How does a binder grip a surface where greasy side chains lie among acidic ones and exposed backbone? Covering nonpolar groups can pay, but polar groups that lose their water need new partners. That is the problem at this largely helical site on an ATP-cone domain-containing protein from a Rhodobiaceae bacterium.

Target sequence: MMVVKKNGRKSPFDREKLSKSIYIALKKRPIDTDTVEKFITNISRSLEELGQSEIASNTIGTMVMDGLKDLDPVAYVRFASVYRNFREEKDFIQFVDKIDVFKKR

Starting nanobody: EVQLVESGGGLVQTGDSLRLSCAASGSTAPIHVSAWFRQAPGKQRELVARVEVDGTLTYADFAKVRFTISRDTAKQTVYLQMSSLRPEDTAVYYCAVIIKTGSYWGQGTQVTVSS

In silico complex, binder last:
């Protein structure tokens, strides 16, 4: 299954990259690993069933945000504010630091 | 619990049109992916069309010209408009969705196209 980004670039779906992004959003949050792994597995399984050959990266991001909203509101805000693609850990952290969501009304 | 109910199938003639509907019932979160699949006798289930939360559309080659997937998010309903039907479109058509709790499938609706 290929993940299609906003710029049209495609990359294989990578459960490890999805996992890393979610764990970054949950950094220092009091959520046990088993719960996080079940959350990641549910996303991966659902996408494999219906995604077939291609899925938009935005759809994956929306699924993660919707699930994080129930799981941990702080992680939800972190993810929703900056995460657009399955990017490297450095990119996510940089976007979180630059977010104006908590400063603007 | 989330339940999907397909409707609109039936027996039609070559060249006819049909509109399939799939209503999601129950207290549900936003739908992230909506799709139609079909399975003809003796064949594997295949994607017909998919629409994603951002409006991204995907069609199988056989459906690109003749079929249109659409959705009504207020009613949590997904549609498949089928035009210029052919005998090879005869199959059971399945609705499927992804929501935050996982993927869900309907029981299917039969479409039969006679010559």
């Amino acid at each position: 299954m290929m993940v299609v980004k906003k710029n049209g670039r495609k990359s294989p779906f990578d459960r490890e990259k999805l996992s890393k992004s979610i764990y970054i959003a949950l950094k220092k949050r009091p959520i046990d690993t088993d719960t996080v792994e079940k959350f990641i597995t549910n996303i991966s399984r659902s996408l494999e069933e219906l995604g077939q050959s291609e899925i938009a990266s935005n759809t994956i991001g929306t699924m993660v945000m919707d699930g994080l909203k129930d799981l941990d509101p702080v992680a939800y805000v972190r993810f929703a504010s900056v995460y657009r693609n399955f990017r490297e850990e450095k990119d996510f952290i940089q976007f979180v630091d630059k977010i104006d969501v908590f400063k603007k009304r | 619990e989330v339940q999907l109910v397909e409707s609109g199938g039936g027996l039609v003639q070559t060249g006819d049109s049909l509109r399939l509907s799939c209503a999601a019932s129950g207290s549900t979160a936003p739908i992230h992916v909506s799709a139609w699949f079909r399975q003809a006798p003796g064949k594997q289930r295949e994607l017909v069309a998919r629409v994603e939360v951002d409006g991204t559309l995907t069609y199988a080659d056989f459906a690109k010209v003749r079929f249109t997937i659409s959705r009504d998010t207020a009613k949590q309903t997904v549609y498949l408009q089928m035009s210029s039907l052919r005998p090879e479109d005869t199959a059971v058509y399945y609705c499927a969705v992804i929501i935050k709790t996982g993927s869900y499938w309907g029981q299917g609706t039969q479409v039969t196209v006679s010559s």

Structures and outcomes alike are computed, so every effect on binding is presumably a fair guess, but none is measured. Numbering runs sequentially along each chain, without an antibody scheme. Residues belong to the binder unless labelled as the target's.

## Round 1: A96M

Q: A96 in CDR3 rests against target L50. What does a longer, flexible methionine do here?

A: The calculation sees little difference, and the starting design stays. M96 also reaches target E49, but W105's packing and R50's hydrogen bond with target L50 disappear, so gain and loss may cancel.

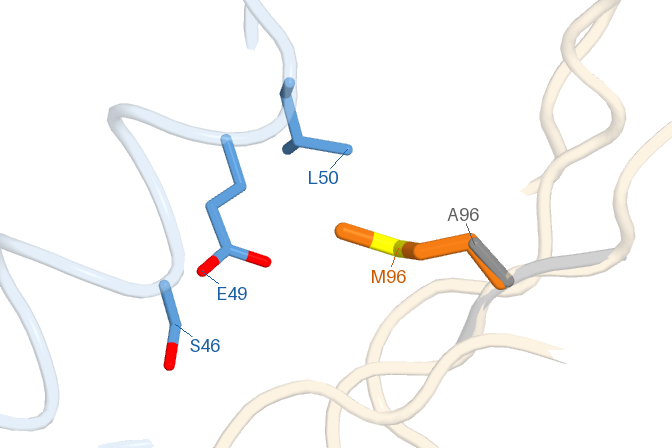
A96M near target S46, E49 and L50, with the old side chain gray, the new one orange and target residues blue. In every panel, a dashed line is a polar contact in that particular model; the description keeps to bonds found in a majority of the models.

## Round 2: V53P and S103L

Q: V53 in CDR2 touches target T59 and T62, while S103 in CDR3 meets target S46 and hydrogen-bonds to target E49. How do proline and leucine fare in their places?

A: They are strongly disfavored and dropped. No reliable binding arrangement emerges. Proline may distort its loop, and leucine lacks serine's hydroxyl; either could be responsible.

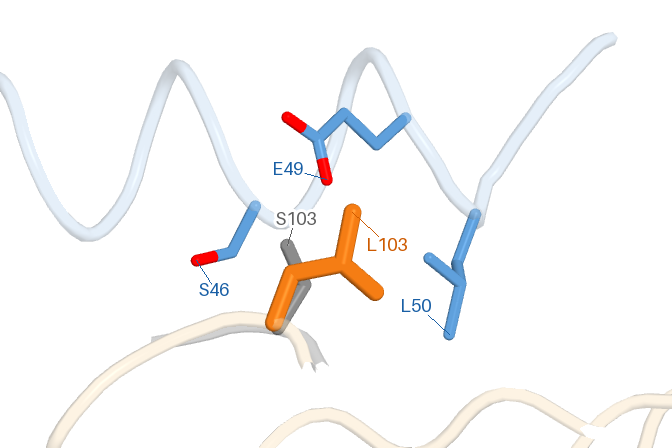
S103L laid onto the earlier design's pose, beside target S46, E49 and L50.

## Round 3: T101V

Q: T101 in CDR3 only grazes target N42. What if its hydroxyl becomes a methyl?

A: T101V is expected to help and is kept. Valine nestles against target F39, N42 and I43, and its backbone bonds to target S46. H32 gains a hydrogen bond to target T62, while K100 lets go of target N42 and D66. A nonpolar side chain probably suits this greasy patch better.

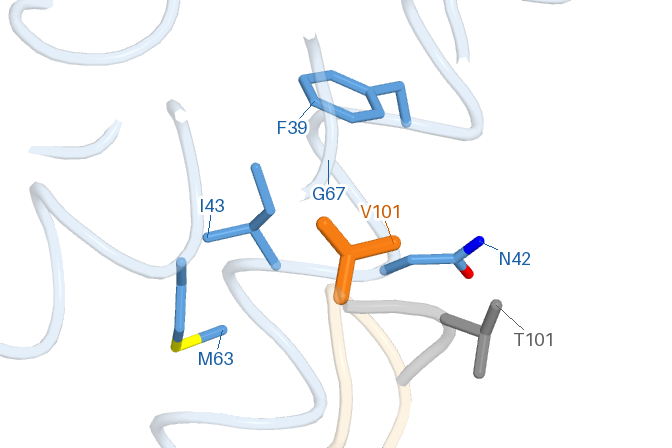
T101V with the old binder laid onto the new pose, among target F39, N42, I43, M63 and G67.

## Round 4: R50G and A96E

Q: R50 in CDR2 hydrogen-bonds to the backbone of target L50, G51 and E54, and A96 touches target L50. What follows from glycine at 50 and glutamate at 96?

A: The pair is expected to hurt badly and is discarded. The complex cannot be placed with confidence. Removing arginine's bonds or putting an acid near target E49 could each explain it.

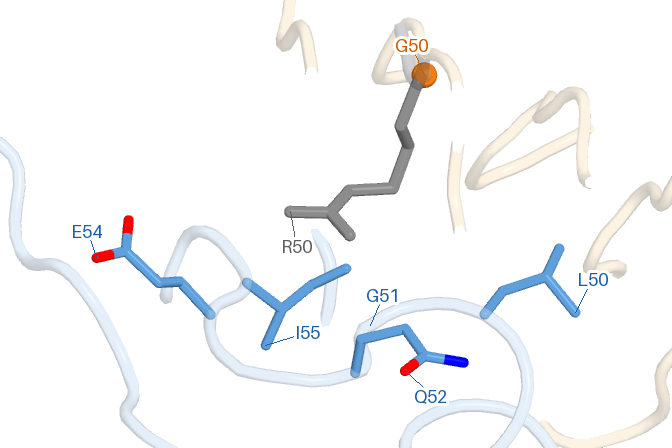
R50G laid onto the earlier design's pose, near target L50, G51 and E54.

## Round 5: V53I and V101I

Q: V53 now just brushes target T59 and T62, while V101 lies against target F39, N42 and I43. What if both grow into isoleucine?

A: The calculation favors this, making it the best design so far. Both residues keep the same partners. I101 may fill its patch more fully, but neither replacement can be credited alone.

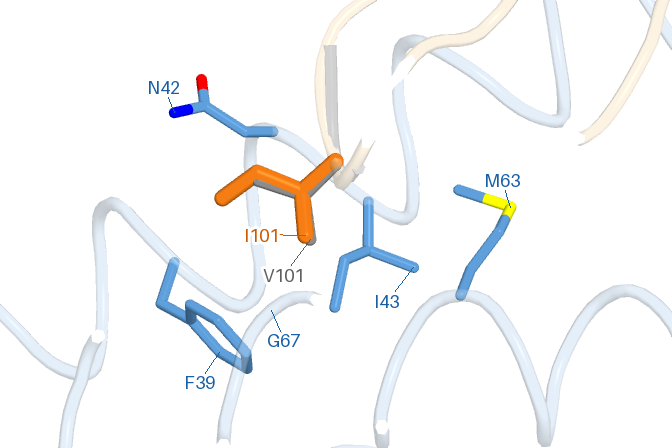
V101I among target F39, N42, I43, M63 and G67.

## Round 6: E52D

Q: E52 in CDR2 lies against target I55 and A56, hydrogen-bonding to target T59 and the backbone of target A56. What does the same charge do on a shorter arm?

A: It is disfavored, so glutamate stays. D52 retains only the backbone bond, although binder L47 newly meets target Q52. Reach seems to matter here.

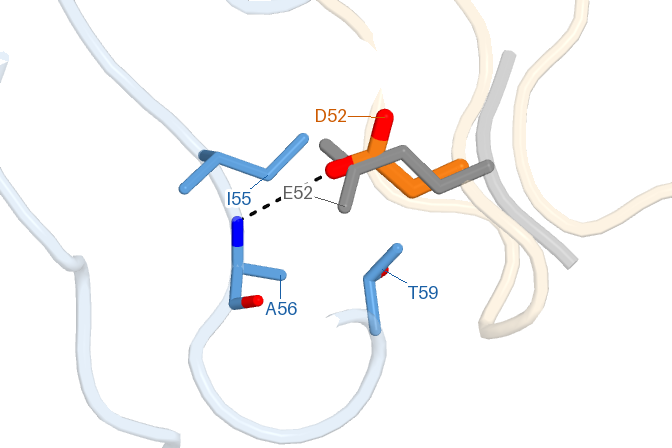
E52D beside target I55, A56 and T59.

## Round 7: H32Y and S103A

Q: H32 in CDR1 sits against target T62, M63 and D66, hydrogen-bonding to the last. S103 bonds to target S46 and E49. How do tyrosine at 32 and alanine at 103 compare?

A: The calculation heavily disfavors them, and neither is kept. Y32 preserves histidine's contacts, but A103 touches target E49 without a hydrogen bond, and K100 loses its packing and salt bridge with target D70. These polar losses are plausible causes.

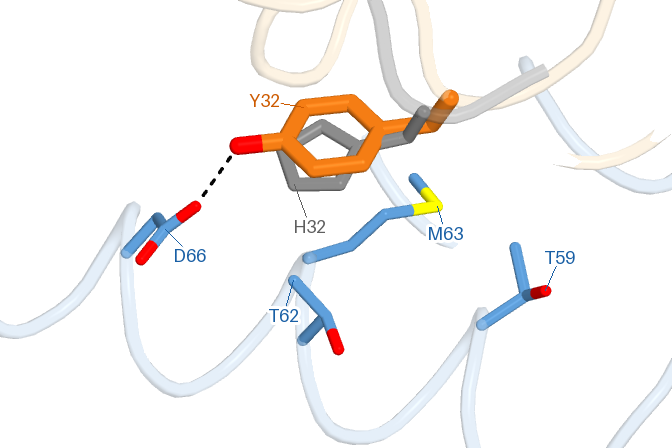
H32Y beside target T59, T62, M63 and D66.

## Round 8: D54G and G102N

Q: D54 in CDR2 skims target A56 and N58, and G102 in CDR3 skims target S46. What if the first loses its side chain and the second becomes asparagine?

A: The pair is favored and carried forward. G54 has no lasting target contact, N102 hydrogen-bonds to target N42, and I53 settles against target T59. The new bond may help, though the replacements are not tested separately.

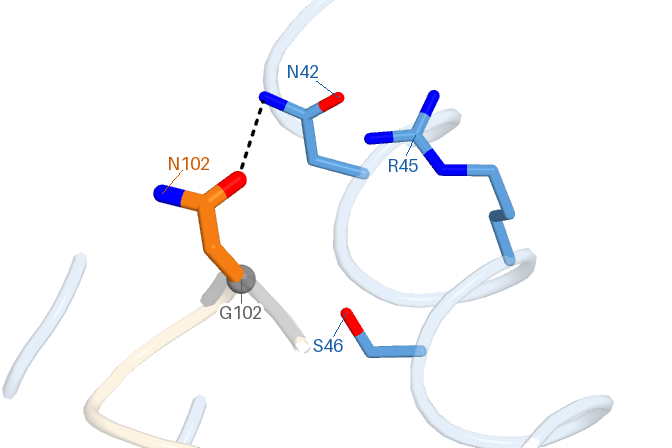
G102N near target N42, R45 and S46.

## Round 9: A29G and H32Y

Q: A29 in CDR1 has no regular target partner, while H32 meets target T62, M63 and D66. What does glycine at 29 do alongside tyrosine at 32?

A: Together they are expected to hurt and are set aside. Local contacts persist, but I53 leaves target T59, K100 stops packing against target D70, and N102 loses its bond to target N42. The larger ring or a looser loop may shift the binder.

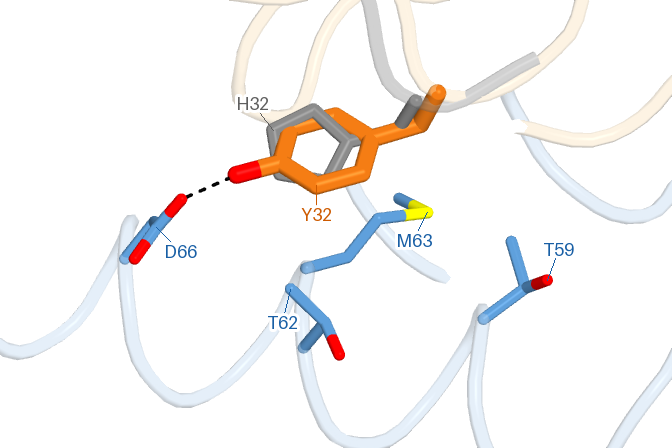
H32Y with target T59, T62, M63 and D66.

## Round 10: I53L and V97L

Q: I53 leans on target T59, and V97 in CDR3 hardly reaches target L50. What happens with leucine at both?

A: The prediction is essentially level, so the best design so far stands. L53 has no consistent contact and L97 remains marginal, suggesting that neither position's packing contributes much.

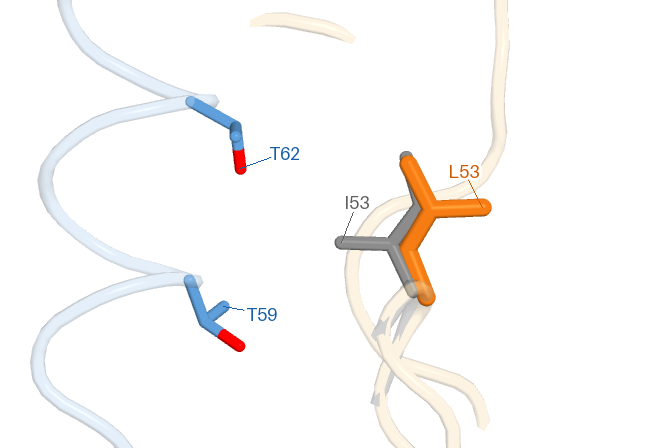
I53L near target T59 and T62.

## Round 11: I101Y and N102Q

Q: I101 covers target F39, N42 and I43, and N102 bonds to target N42. What comes of enlarging them to tyrosine and glutamine?

A: This is expected to hurt greatly and is rejected. Y101 additionally reaches target G67, and H32 bonds to target T62, but Q102 merely grazes target N42 and S46. The lost amide bond or an awkwardly fitting ring may outweigh those gains.

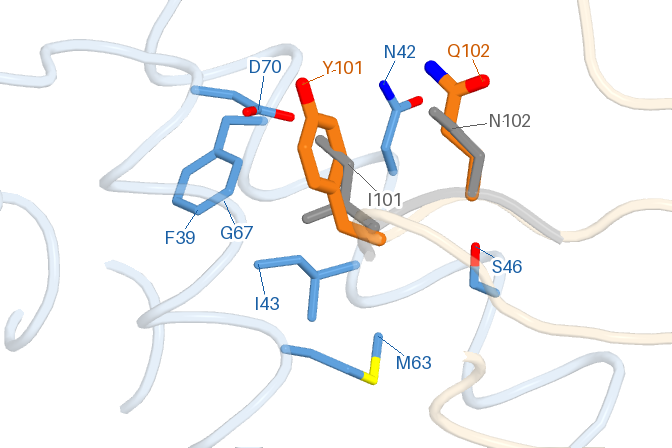
I101Y and N102Q among target F39, N42, I43, S46 and G67.

## Round 12: I98L and I101P

Q: I98 in CDR3 sits among target S46, L47, L50 and M63. I101 covers the patch around target I43, and its backbone bonds to target S46. How do leucine at 98 and proline at 101 fare?

A: They are sharply disfavored, and both isoleucines stay. No dependable pose is found. Proline lacks a backbone NH and leucine branches differently, so either might upset the loop's fit.

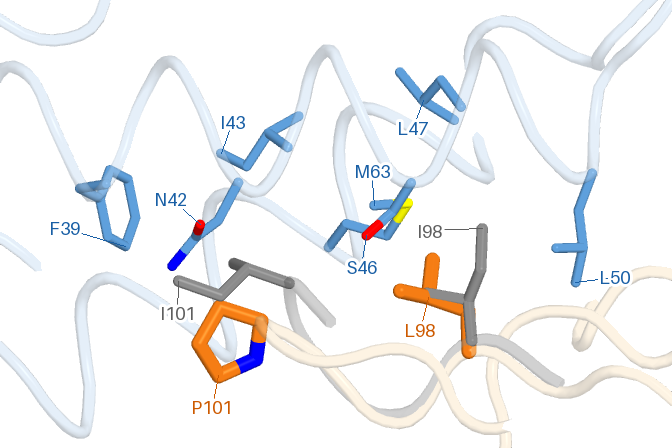
I98L and I101P laid onto the earlier design's pose, among target F39, I43, S46, L47, L50 and M63.

## Round 13: T56S

Q: T56 in CDR2 lightly touches target A56. What does removing its methyl do?

A: The calculation is about indifferent, and threonine remains. S56 makes no steady contact, while binder L47 picks up target Q52. Position 56 appears peripheral.

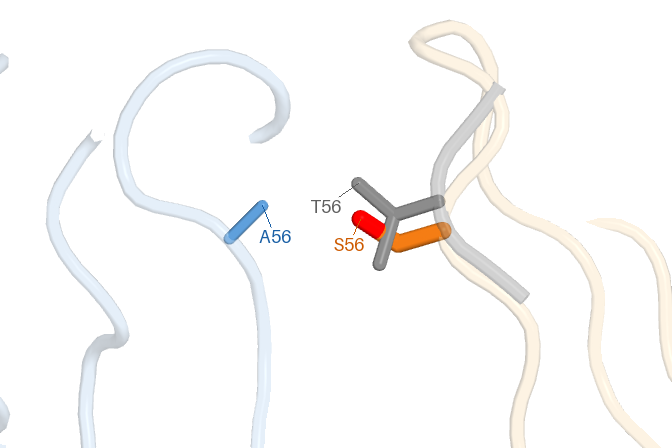
T56S beside target A56.

## Round 14: H32F and I101V

Q: H32 offers target D66 a hydrogen bond as well as packing, and I101 meets target F39, N42 and I43. What about phenylalanine at 32, with valine back at 101?

A: The combination is disfavored and dropped. F32 still packs but cannot make that bond, while V101 keeps the same partners. I53 and K100 lose packing, and S103 loses its backbone bond to target S46. Histidine's polarity, isoleucine's bulk or both may matter.

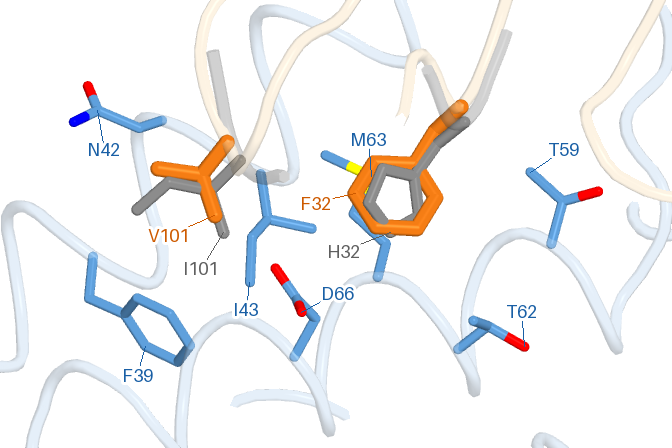
H32F and I101V with target F39, N42, I43, T62, M63 and D66.

## Round 15: R50Y

Q: R50 bonds to the backbone of target L50, G51 and E54. How does tyrosine handle this stretch?

A: It is expected to hurt, so arginine stays. Y50 touches target L50 and S53 but bonds only to target E54. F37, A96 and I98 lose some packing, though K100 gains target D66. A lone hydroxyl probably cannot replace arginine's spread of hydrogen-bond donors.

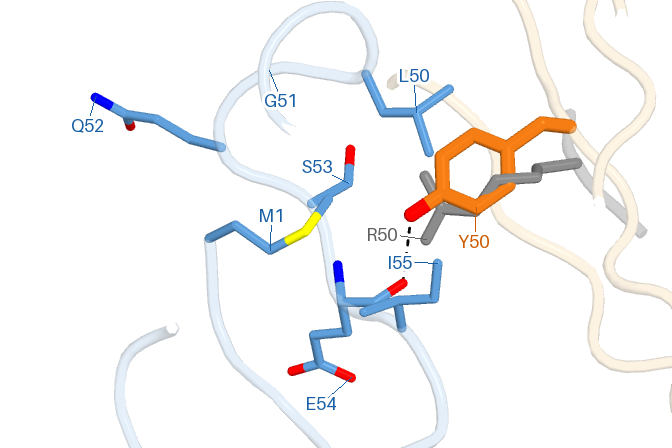
R50Y near target L50, G51, Q52, S53 and E54.

## Round 16: S103E

Q: S103 lies against target S46 and bonds to both it and target E49. What does glutamate do here?

A: The calculation strongly disfavors it, and serine is retained. Without a trustworthy pose, there are no contacts to read. A likely reason is that a small hydrogen-bond donor gives way to a charge that repels target E49.

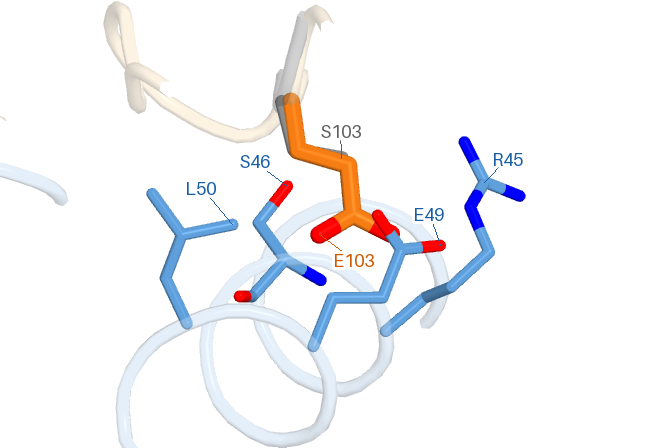
S103E laid onto the earlier design's pose, beside target R45, S46, E49 and L50.

## Round 17: V97I and K100Q

Q: V97 brushes target L50, while K100 in CDR3 forms a salt bridge with target D70. What results from isoleucine at 97 and neutral glutamine at 100?

A: The pair is expected to hurt and is not adopted. I97 stays marginal, Q100 hydrogen-bonds to target D70, and I53 leaves target T59. Lost charge attraction is the likelier cause, though it is not isolated.

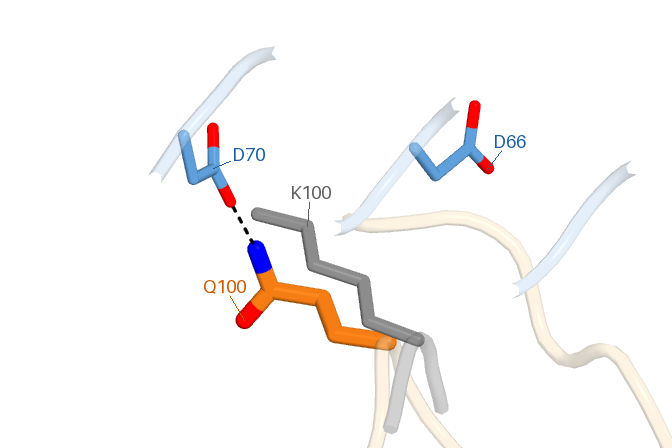
K100Q near target D66 and D70.

## Round 18: A96L

Q: A96 touches target L50 with just a methyl. What does a branched leucine do?

A: It makes little predicted difference, and alanine stays. L96 meets target E49 instead, F37 leaves target Q52, and R50 loses its bonds to target L50 and G51. As with methionine, added bulk seems only to trade contacts.

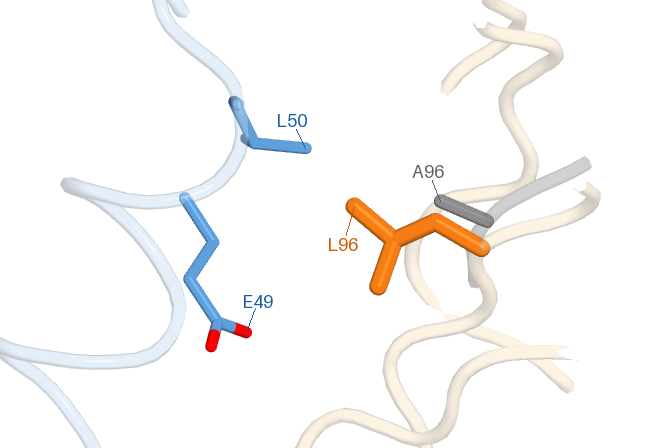
A96L beside target E49 and L50.

## What this target wants

The overall best design comes from round 8 and is strongly favored over the start by the calculation. It carries V53I, D54G, T101I and G102N.

Its sequence: EVQLVESGGGLVQTGDSLRLSCAASGSTAPIHVSAWFRQAPGKQRELVARVEIGGTLTYADFAKVRFTISRDTAKQTVYLQMSSLRPEDTAVYYCAVIIKINSYWGQGTQVTVSS

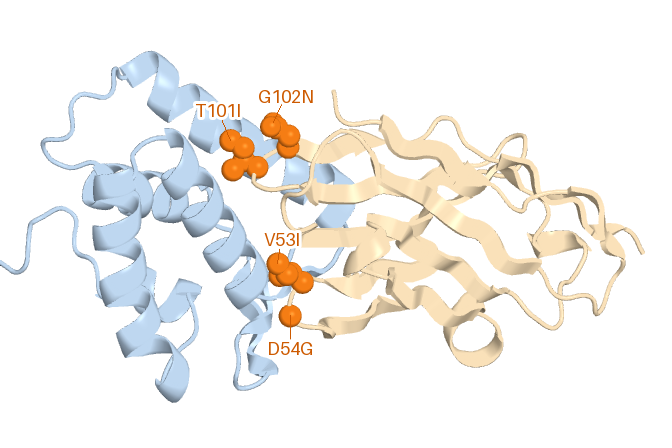
The whole final complex, with the target pale blue, the binder pale orange and side chains that differ from the start as orange spheres.

The predictions favor a nonpolar core. I98 sits among target L47, L50 and M63, while V33, F37, A96 and W105 surround target L50. Position 101 suits a branched aliphatic side chain against target F39 and I43.

Around that core, they favor polar partners of matching reach and charge: R50 for the target's exposed backbone, E52 for target A56 and T59, and a small donor, S103, for target E49. Paired replacements also point, less certainly, to H32 for target D66, K100 for target D70 and N102 for target N42.

They weigh against an acid at 103, a shorter acid at 52 and giving up arginine at 50. Prolines at 53 or 101, tyrosine at 101 and larger rings at 32 appear only in disfavored pairs and deserve caution. Extra nonpolar bulk at 96 brings no predicted gain.